Q: The target is the sporulation protein YabP from a Bacillota bacterium, and its sequence is: MKGVLLLDDKKVAGNKHEVVLLNRERLTVDGIINVESFDEHEAILETEAGVLEIRGRQLHVKELNVDVGSLIIEGFIQSLEYTAEPGSKRKGLFGRLLK

The starting nanobody, numbered sequentially along its chain, is: QVQLQESGGGLVQAGGSLRLSCAASGSIFSGYNMGWYRQAPGKQRELVAHSNSNGVIIYADSVKGRFTISRDNAKNTVYLQMNSLKPEDTAVYYCNANKFRLGRPNPAYWGQGTQVTVSS

Folding the sequences together gives this model.
């Protein structure tokens, strides 16, 4: 039924979003739709499961695999928060202000 | 079908500068992300710089402050200005164009590469 449900938030079979956090120093994210913003303190990612806000220090991109939509971030990870539902966009504080 | 053509590589002395260009042909690139990757002999291809269609720019730590990615959407061209070049920047540089998709493999287009060689 998932193919027929392309009109709602269910995906075609096989779509997924996984996050792996190792030692709060290395974060692997797949299922990325877009990178909304990235700097040393914050990453905002649009994902299949919603908008993911990652906060930390000394964040940098170890790997961006554009063929499969995955990202490895290294640094110190302080928090991960899903700030919007799938199919919507949020640009942190500025996204709320710029509506 | 997208075709990418890099240019601007060459031999340069350490401390020098080069500007790479990547022209896209054959289609309209509104909505595509563009980027530069590089591969040294015996190493995996690595990110150098990424420019999202929404304006977000990401650099590898090793090139921050020295390299600048820019794009001209009207010409479907992306540039890499490389300043303060070091011998460790020696590699084949590849241009890339892609669209992210919902966790599925995205069609990505790669150029043939242009050699950059930095001598001491």
């Amino acid at each position: 039924m998932k193919g027929v449900l392309l009109l709602d938030d269910k995906k075609v079979a096989g779509n997924k979003h996984e996050v792996v956090l190792l030692n709060r120093e290395r974060l692997t994210v797949d299922g990325i739709i877009n990178v909304e913003s990235f700097d040393e303190h914050e990453a905002i990612l649009e994902t299949e499961a919603g908008v993911l806000e990652i906060r930390g220090r000394q964040l940098h991109v170890k790997e961006l695999n554009v063929d499969v939509g995955s990202l490895i971030i290294e640094g110190f990870i302080q928090s991960l928060e899903y700030t919007a539902e799938p199919g919507s966009k949020r640009k942190g504080l500025f996204g709320r202000l710029l509506k | 079908q997208v075709q990418l053509q890099e240019s601007g590589g060459g031999l340069v002395q350490a401390g020098g500068s080069l500007r790479l260009s990547c022209a896209a042909s054959g289609s309209i690139f509104s909505g595509y992300n563009m980027g530069w990757y590089r591969q040294a002999p015996g190493k995996q291809r690595e990110l150098v710089a990424h420019s999202n269609s929404n304006g977000v720019i990401i650099y590898a730590d090793s090139v921050k402050g020295r390299f600048t990615i820019s794009r001209d959407n009207a010409k479907n061209t992306v540039y890499l200005q490389m300043n303060s070049l070091k011998p460790e920047d020696t590699a084949v540089y590849y241009c890339n164009a892609n669209k992210f998709r919902l966790g599925r493999p995205n069609p990505a287009y790669w150029g043939q590469g242009t050699q950059v060689t930095v001598s001491s």

A: Every structure and outcome here comes from computer prediction, and none is an experimental measurement.

Q: The first round is N33H/G103K, in the nanobody's CDR1 and CDR3. How does it do?

A: It scores below the starting design, which remains the template for further swaps. Binder N33 only grazes target N34, and binder G103 only grazes target V68. With both enlarged, the model cannot place the nanobody reliably, so contacts do not show which swap is responsible.

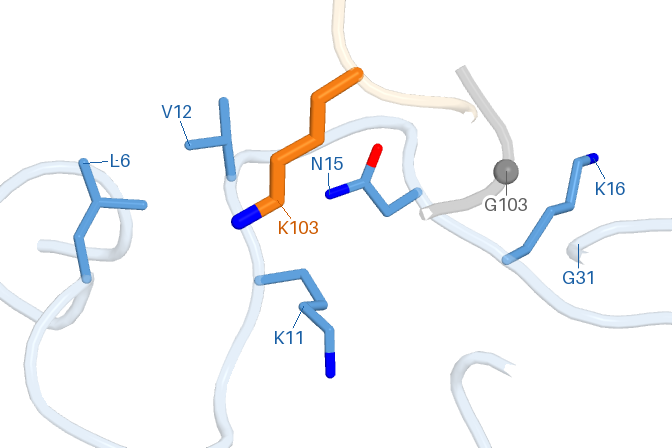
G103K laid onto the earlier pose near target K11, N15 and K16, with the old side chain gray, the new one orange and target residues blue. Throughout, dashed lines are the polar contacts of just the one model drawn; some don't hold up in repeat predictions, and the text doesn't count them.

Q: What about F100W/R104Y, both in CDR3?

A: The pair is predicted to be tolerated, with no real change, and the template stays. Binder F100 rests against target I33, L64, V66 and G69. Tryptophan keeps the first three and adds I32, N34 and V35, so this largely hydrophobic patch seems to accept a bigger ring. Meanwhile, binder position 104 loses target N15, and binder I58 loses target V35.

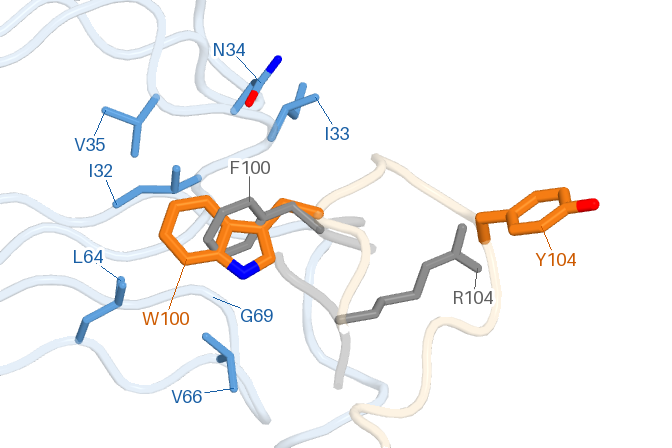
F100W/R104Y with target I32, I33, L64 and V66.

Q: And L102R, in the same loop?

A: It scores far above the template and replaces it. Leucine lies against target I33. Arginine preserves that contact and adds a salt bridge to target E46, while the backbone of binder G103 gains a hydrogen bond to target E48. A long side chain with a positive tip plausibly suits a hydrophobic spot bordered by acids.

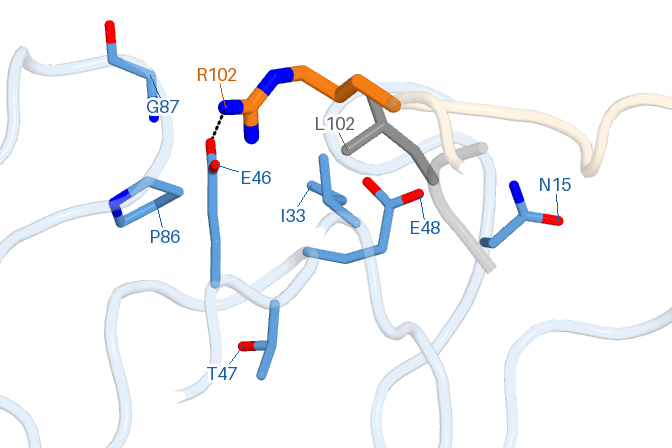
L102R with target I33, E46 and E48.

Q: How does N96H/G103K, in CDR3, fare?

A: The predicted effect is strongly negative. In the template, binder N96 brushes target V66 and binder G103 bonds to target E48, but the variant has no dependable pose. Lysine at 103 now appears in two unfavorable pairs, which makes it suspect without isolating it.

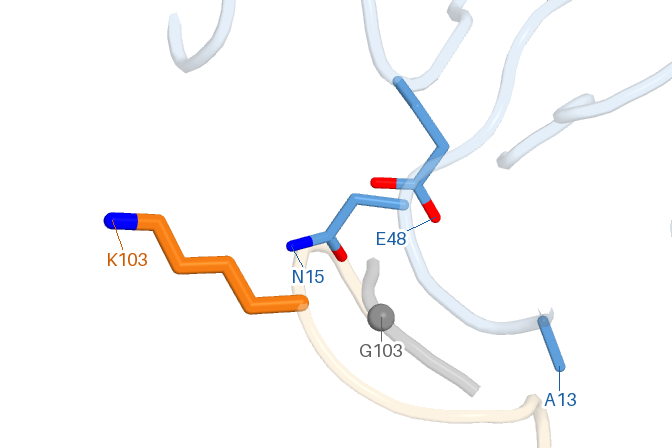
G103K with target A13, N15 and E48.

Q: What happens with H50L/R101K, in CDR2 and CDR3?

A: It scores below the template. Binder H50 sits against target L64, which leucine hardly reaches. Binder R101 lightly touches target I33 and E48, and lysine retains only the touch on E48. New contacts elsewhere, including a hydrogen bond from binder S53 to target N34, apparently do not compensate, and either swap could carry the cost.

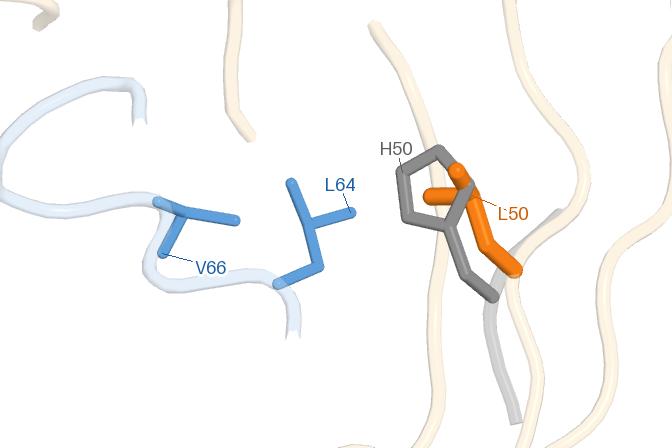
H50L with target L64 and V66.

Q: Suppose R101K comes with the CDR3 swap N98R instead?

A: That is predicted to be damaging. Binder N98 leans on target V66, whereas arginine lies along both V66 and D67 and hydrogen-bonds to their backbones. K101 again just skims target E48. The richer contacts do not explain the drop, and the shared R101K is one possible cause.

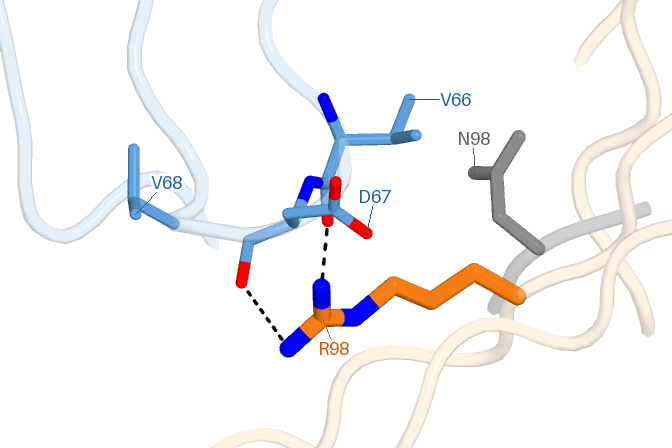
N98R with target V66, D67 and V68.

Q: What does R104Q do in CDR3?

A: It scores level with the template and is not kept. In this template, neither arginine nor glutamine at 104 holds a lasting contact with the target, which suggests that the positive charge is dispensable.

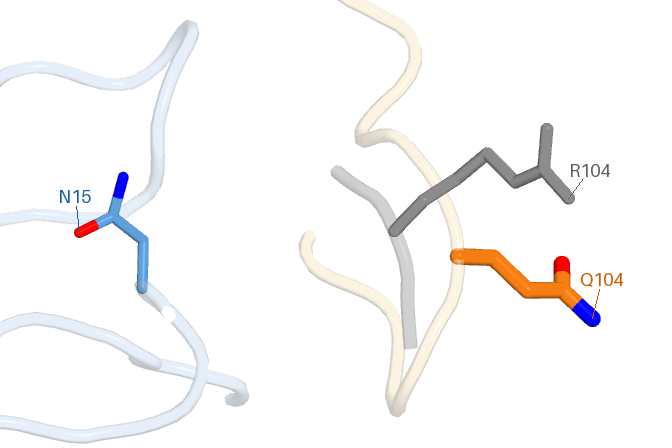
R104Q with target N15.

Q: How about N52Y/G103S, in CDR2 and CDR3?

A: It scores far below the template. Binder N52 hydrogen-bonds to target N34 and the backbone of V35. Tyrosine presses against both residues without those bonds, and binder V56 shifts from target S37 to V35 and E36. Serine at 103 keeps the backbone bond to target E48, so the bulky ring is the likelier culprit.

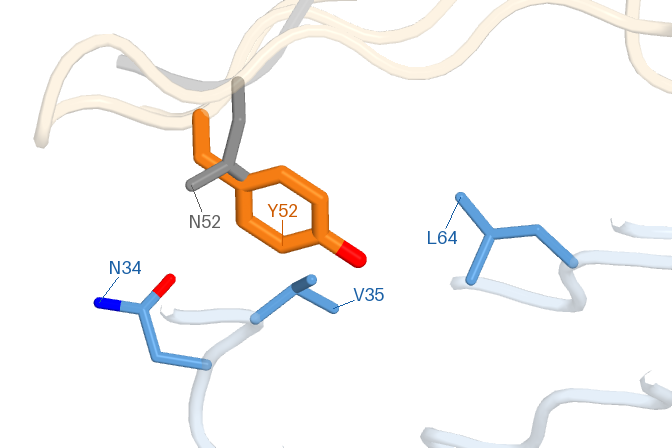
N52Y with target N34, V35 and L64.

Q: What comes of F100L in CDR3?

A: It is predicted to be severely damaging. In this template, phenylalanine touches target I33 and G69, while leucine reaches only I33. Since the pair containing tryptophan is tolerated, the patch probably needs a broad aromatic side chain, with hydrophobicity alone being insufficient.

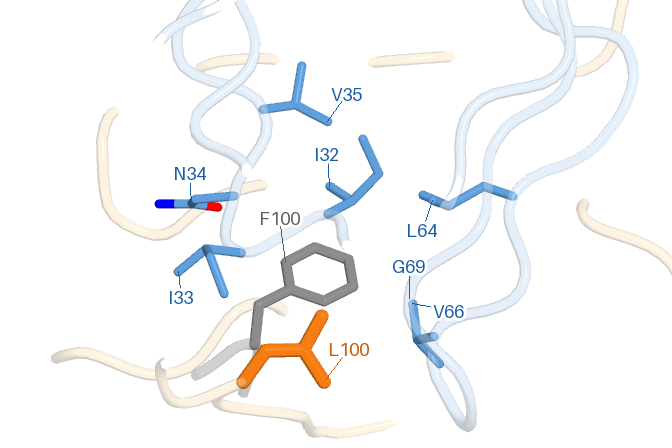
F100L with target I33, V66 and G69.

Q: And Y59N/P105A, in CDR2 and CDR3?

A: The predicted effect is negative. Binder position 59 has no stable target contact either way, and alanine at 105 loses only proline's faint touch on target D67. Contacts explain little here, though a looser CDR3 or altered support within the nanobody might matter.

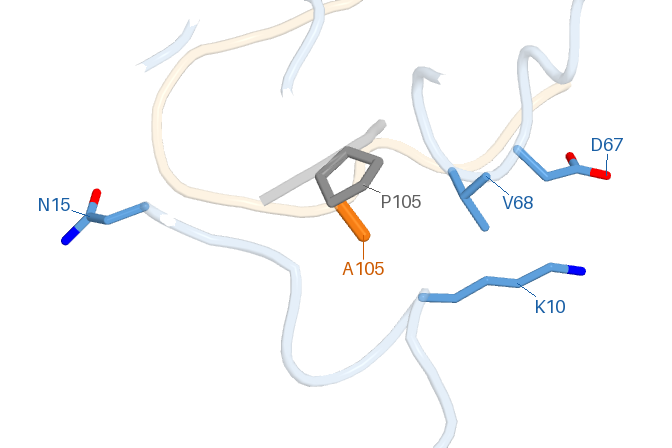
P105A with target N15, D67 and V68.

Q: What is the outcome of P107V/A108S, further along CDR3?

A: The pair is predicted to be advantageous and joins L102R in the template. Binder position 107 stays clear of the target. Alanine at 108 only grazes target V66 and D67, whereas serine settles against D67 and hydrogen-bonds to it, a natural pairing of hydroxyl and carboxylate. Binder F100 also gains target I32, and R102 gains target P86 and a bond to the T47 backbone. Neither swap can take sole credit.

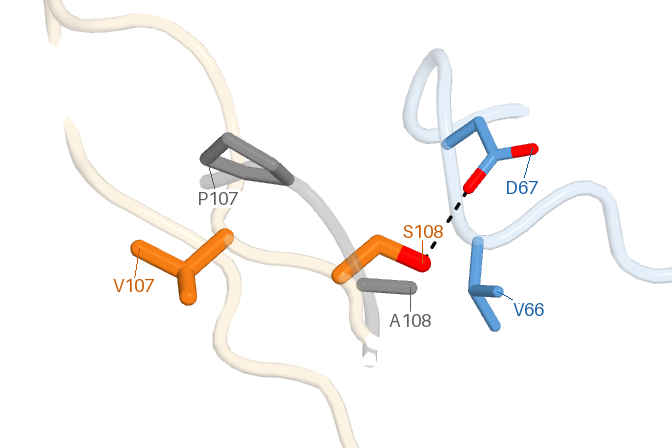
P107V/A108S with target V66 and D67.

Q: What does G103S do by itself?

A: It is predicted to be tolerated, with no net gain, so glycine stays. Serine keeps the backbone bond to target E48 and adds a second bond to it, while binder R102 loses its bond to the target T47 backbone. A small side chain seems to fit, which strengthens the case against tyrosine in N52Y/G103S.

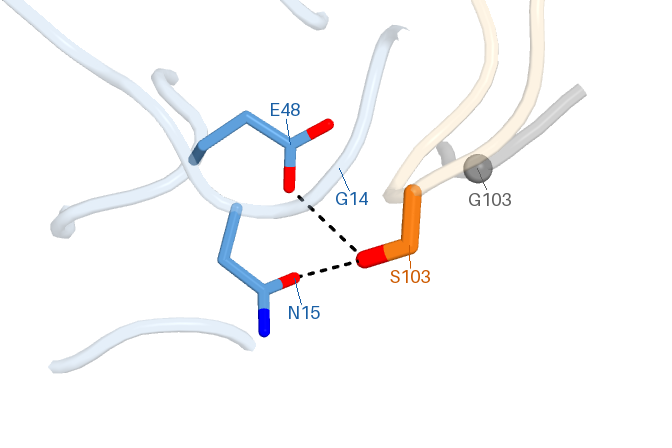
G103S with target G14, N15 and E48.

Q: How does R102M/N106T, in CDR3, compare?

A: It scores about the same as the template and is not adopted. Methionine gives up the salt bridge to target E46 and the bond to T47, but keeps I33 and P86 and adds contact with E48. At binder position 106, the hydrogen bond moves from the backbone of target V66 to that of D67, and binder G103 gains a backbone bond with target G14. Reach may therefore matter at 102 as well as charge, though the partner swap could mask a loss.

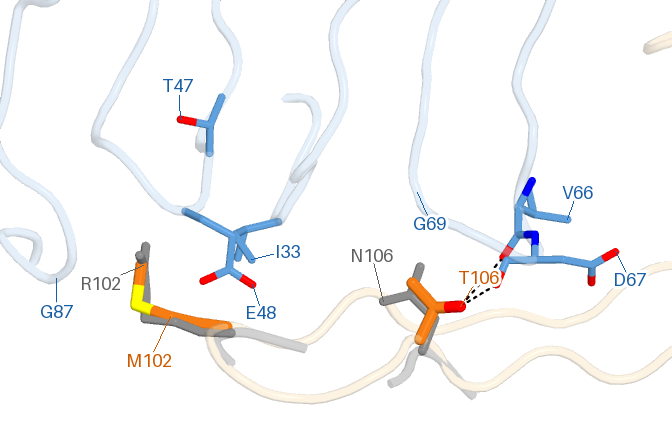
R102M/N106T with target I33, E48, V66 and D67.

Q: What about N54S in CDR2?

A: The predicted effect is neutral, and asparagine stays. Binder N54 hydrogen-bonds to the backbone of target V35, while the shorter serine finds no regular partner. Binder V56 and I58 pick up target E36 and V35, respectively, perhaps offsetting the loss.

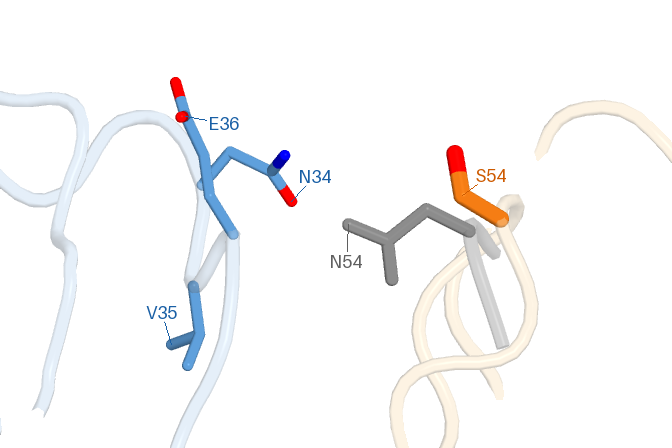
N54S with target N34, V35 and E36.

Q: And R101I, in CDR3?

A: It scores below the template. Both side chains make only glancing contact with target I33 and E48, so direct contacts do not account for it. Both R101K pairs also score lower, hinting that arginine itself helps, perhaps by supporting the loop.

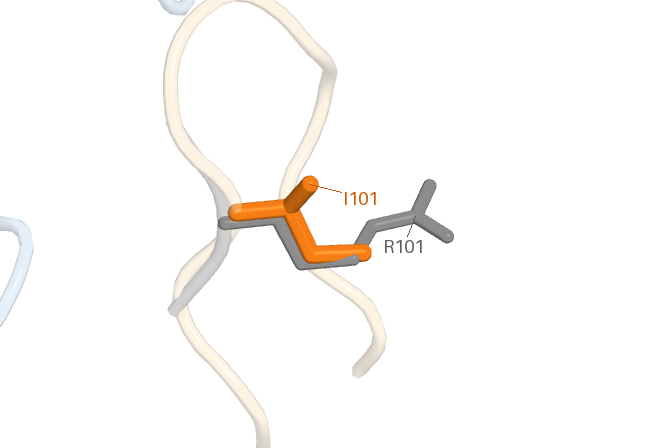
R101I, with no target residue close enough to be drawn.

Q: How does N52K fare in CDR2?

A: It is predicted to be highly damaging. Lysine lies against target N34 but forms neither of asparagine's hydrogen bonds, and neighboring binder N54 loses its bond to the target V35 backbone. As with tyrosine, a large side chain may disturb how CDR2 meets this strand.

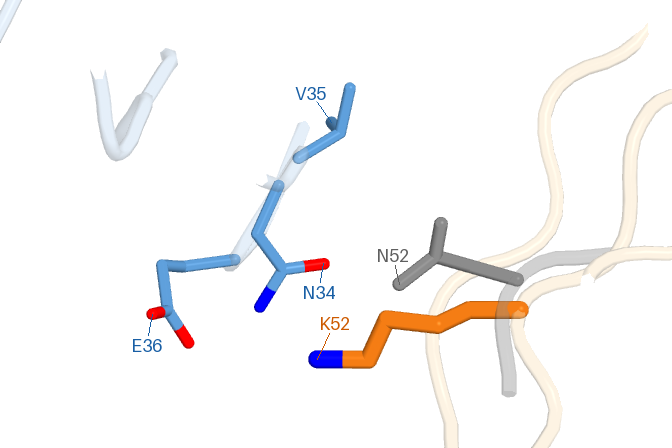
N52K with target N34, V35 and E36.

Q: What is predicted for G103V/S108T in CDR3?

A: A large negative effect. Threonine at 108 keeps the bond to target D67 and adds contact with V66. Valine at 103 loses the backbone bond to target E48 and only brushes G14, while binder R102 loses target T47 and P86. The losses cluster around the branched valine, suggesting that it distorts the loop, although the pair does not prove this.

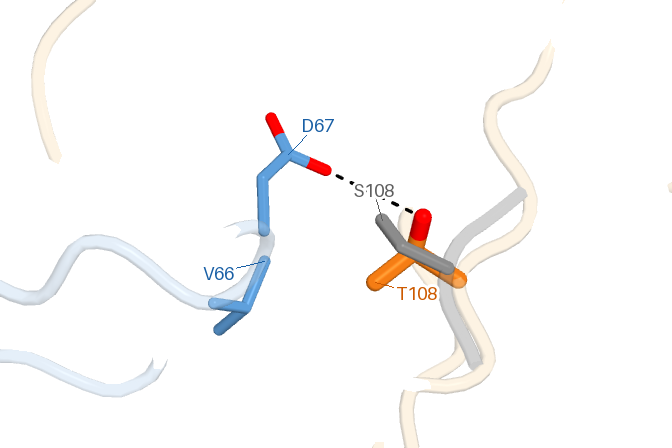
S108T with target V66 and D67.

Q: What about N52A/N96V, in CDR2 and CDR3?

A: It scores above the template and takes its place. Alanine at 52 gives up both bonds to target N34 and V35, while valine at 96 turns a faint touch on target V66 into proper hydrophobic contact. Binder I58 gains target V35, R102 bonds to the target E48 backbone, and N106 switches its bond from the target V66 backbone to that of D67. The swaps share the credit, but the trouble with tyrosine and lysine at 52 now looks more like bulk than missing bonds.

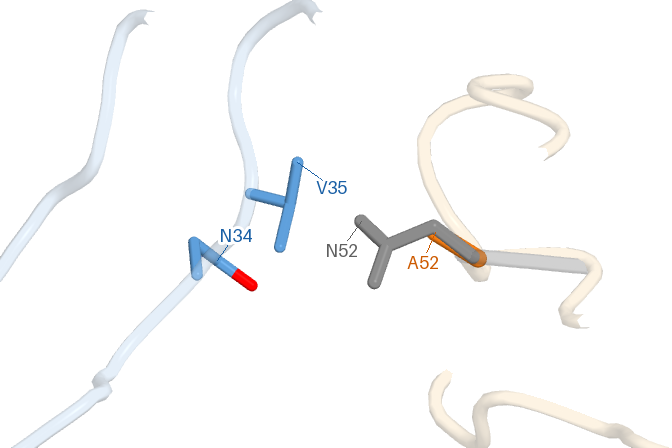
N52A with target N34 and V35.

Q: And R104E, a charge reversal in CDR3?

A: It is predicted to be tolerated, scoring about level, and the template stands. Arginine just skims target A13, and glutamate makes no persistent contact. Together with R104Q, this suggests that charge matters little here.

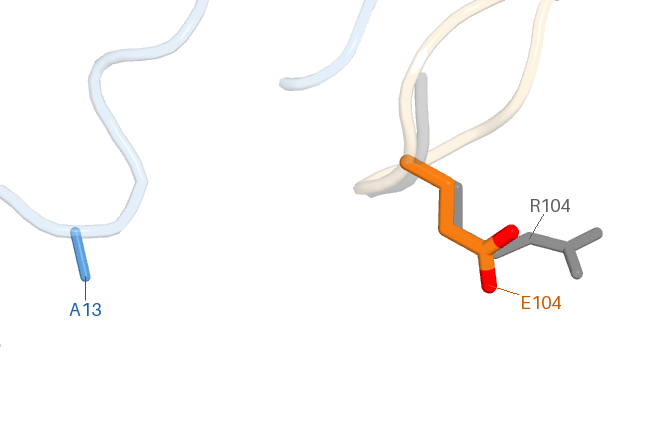
R104E with target A13.

Q: Which design comes out best overall?

A: The one carrying N52A/N96V/L102R/P107V/A108S. It scores far above the start, and its interface is predicted with confidence.

Its sequence is: QVQLQESGGGLVQAGGSLRLSCAASGSIFSGYNMGWYRQAPGKQRELVAHSASNGVIIYADSVKGRFTISRDNAKNTVYLQMNSLKPEDTAVYYCVANKFRRGRPNVSYWGQGTQVTVSS

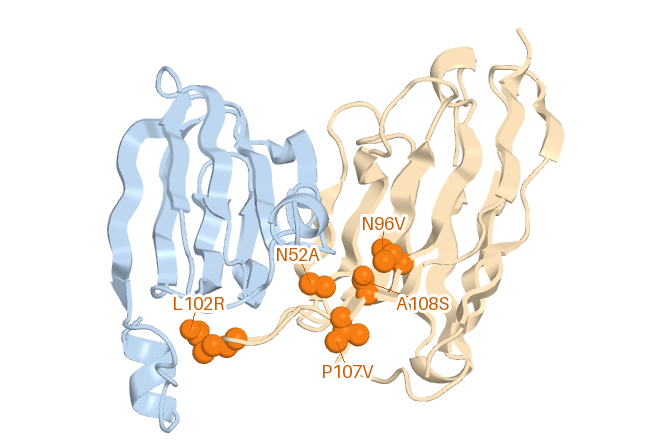
The whole final complex, with the target pale blue, the binder pale orange and side chains that differ from the start as orange spheres.

Q: What does this target want from a binder?

A: The predictions favor a CDR3 that covers hydrophobic surface and offers polar partners to the acids around it. Binder position 100 needs a large aromatic against target I32, I33, V66 and G69. Position 102 does best with a long side chain, with arginine spanning target I33 and P86 and pairing with E46. Glycine or serine at 103 preserves the backbone bond to target E48. Binder V96 and N98 cover target V66, while a small hydroxyl at 108 joins N106 and framework W110 in bonding to target D67.

Outside CDR3, binder Y37 and H50 meet target L64, L47 and I58 meet target V61, D61 lies against target H60, and I58 and N54 engage target V35. These are modelled contacts, and most are never tested by a swap. Position 52 favors a small side chain, and 104 appears permissive.

The predictions argue against tyrosine or lysine at 52, leucine at 100 and replacing R101. Lysine or valine at 103 also looks risky, as do N33H, H50L, Y59N, N96H, N98R and P105A, though all of these appear only in pairs. Extra contacts alone are no guarantee of better predicted binding.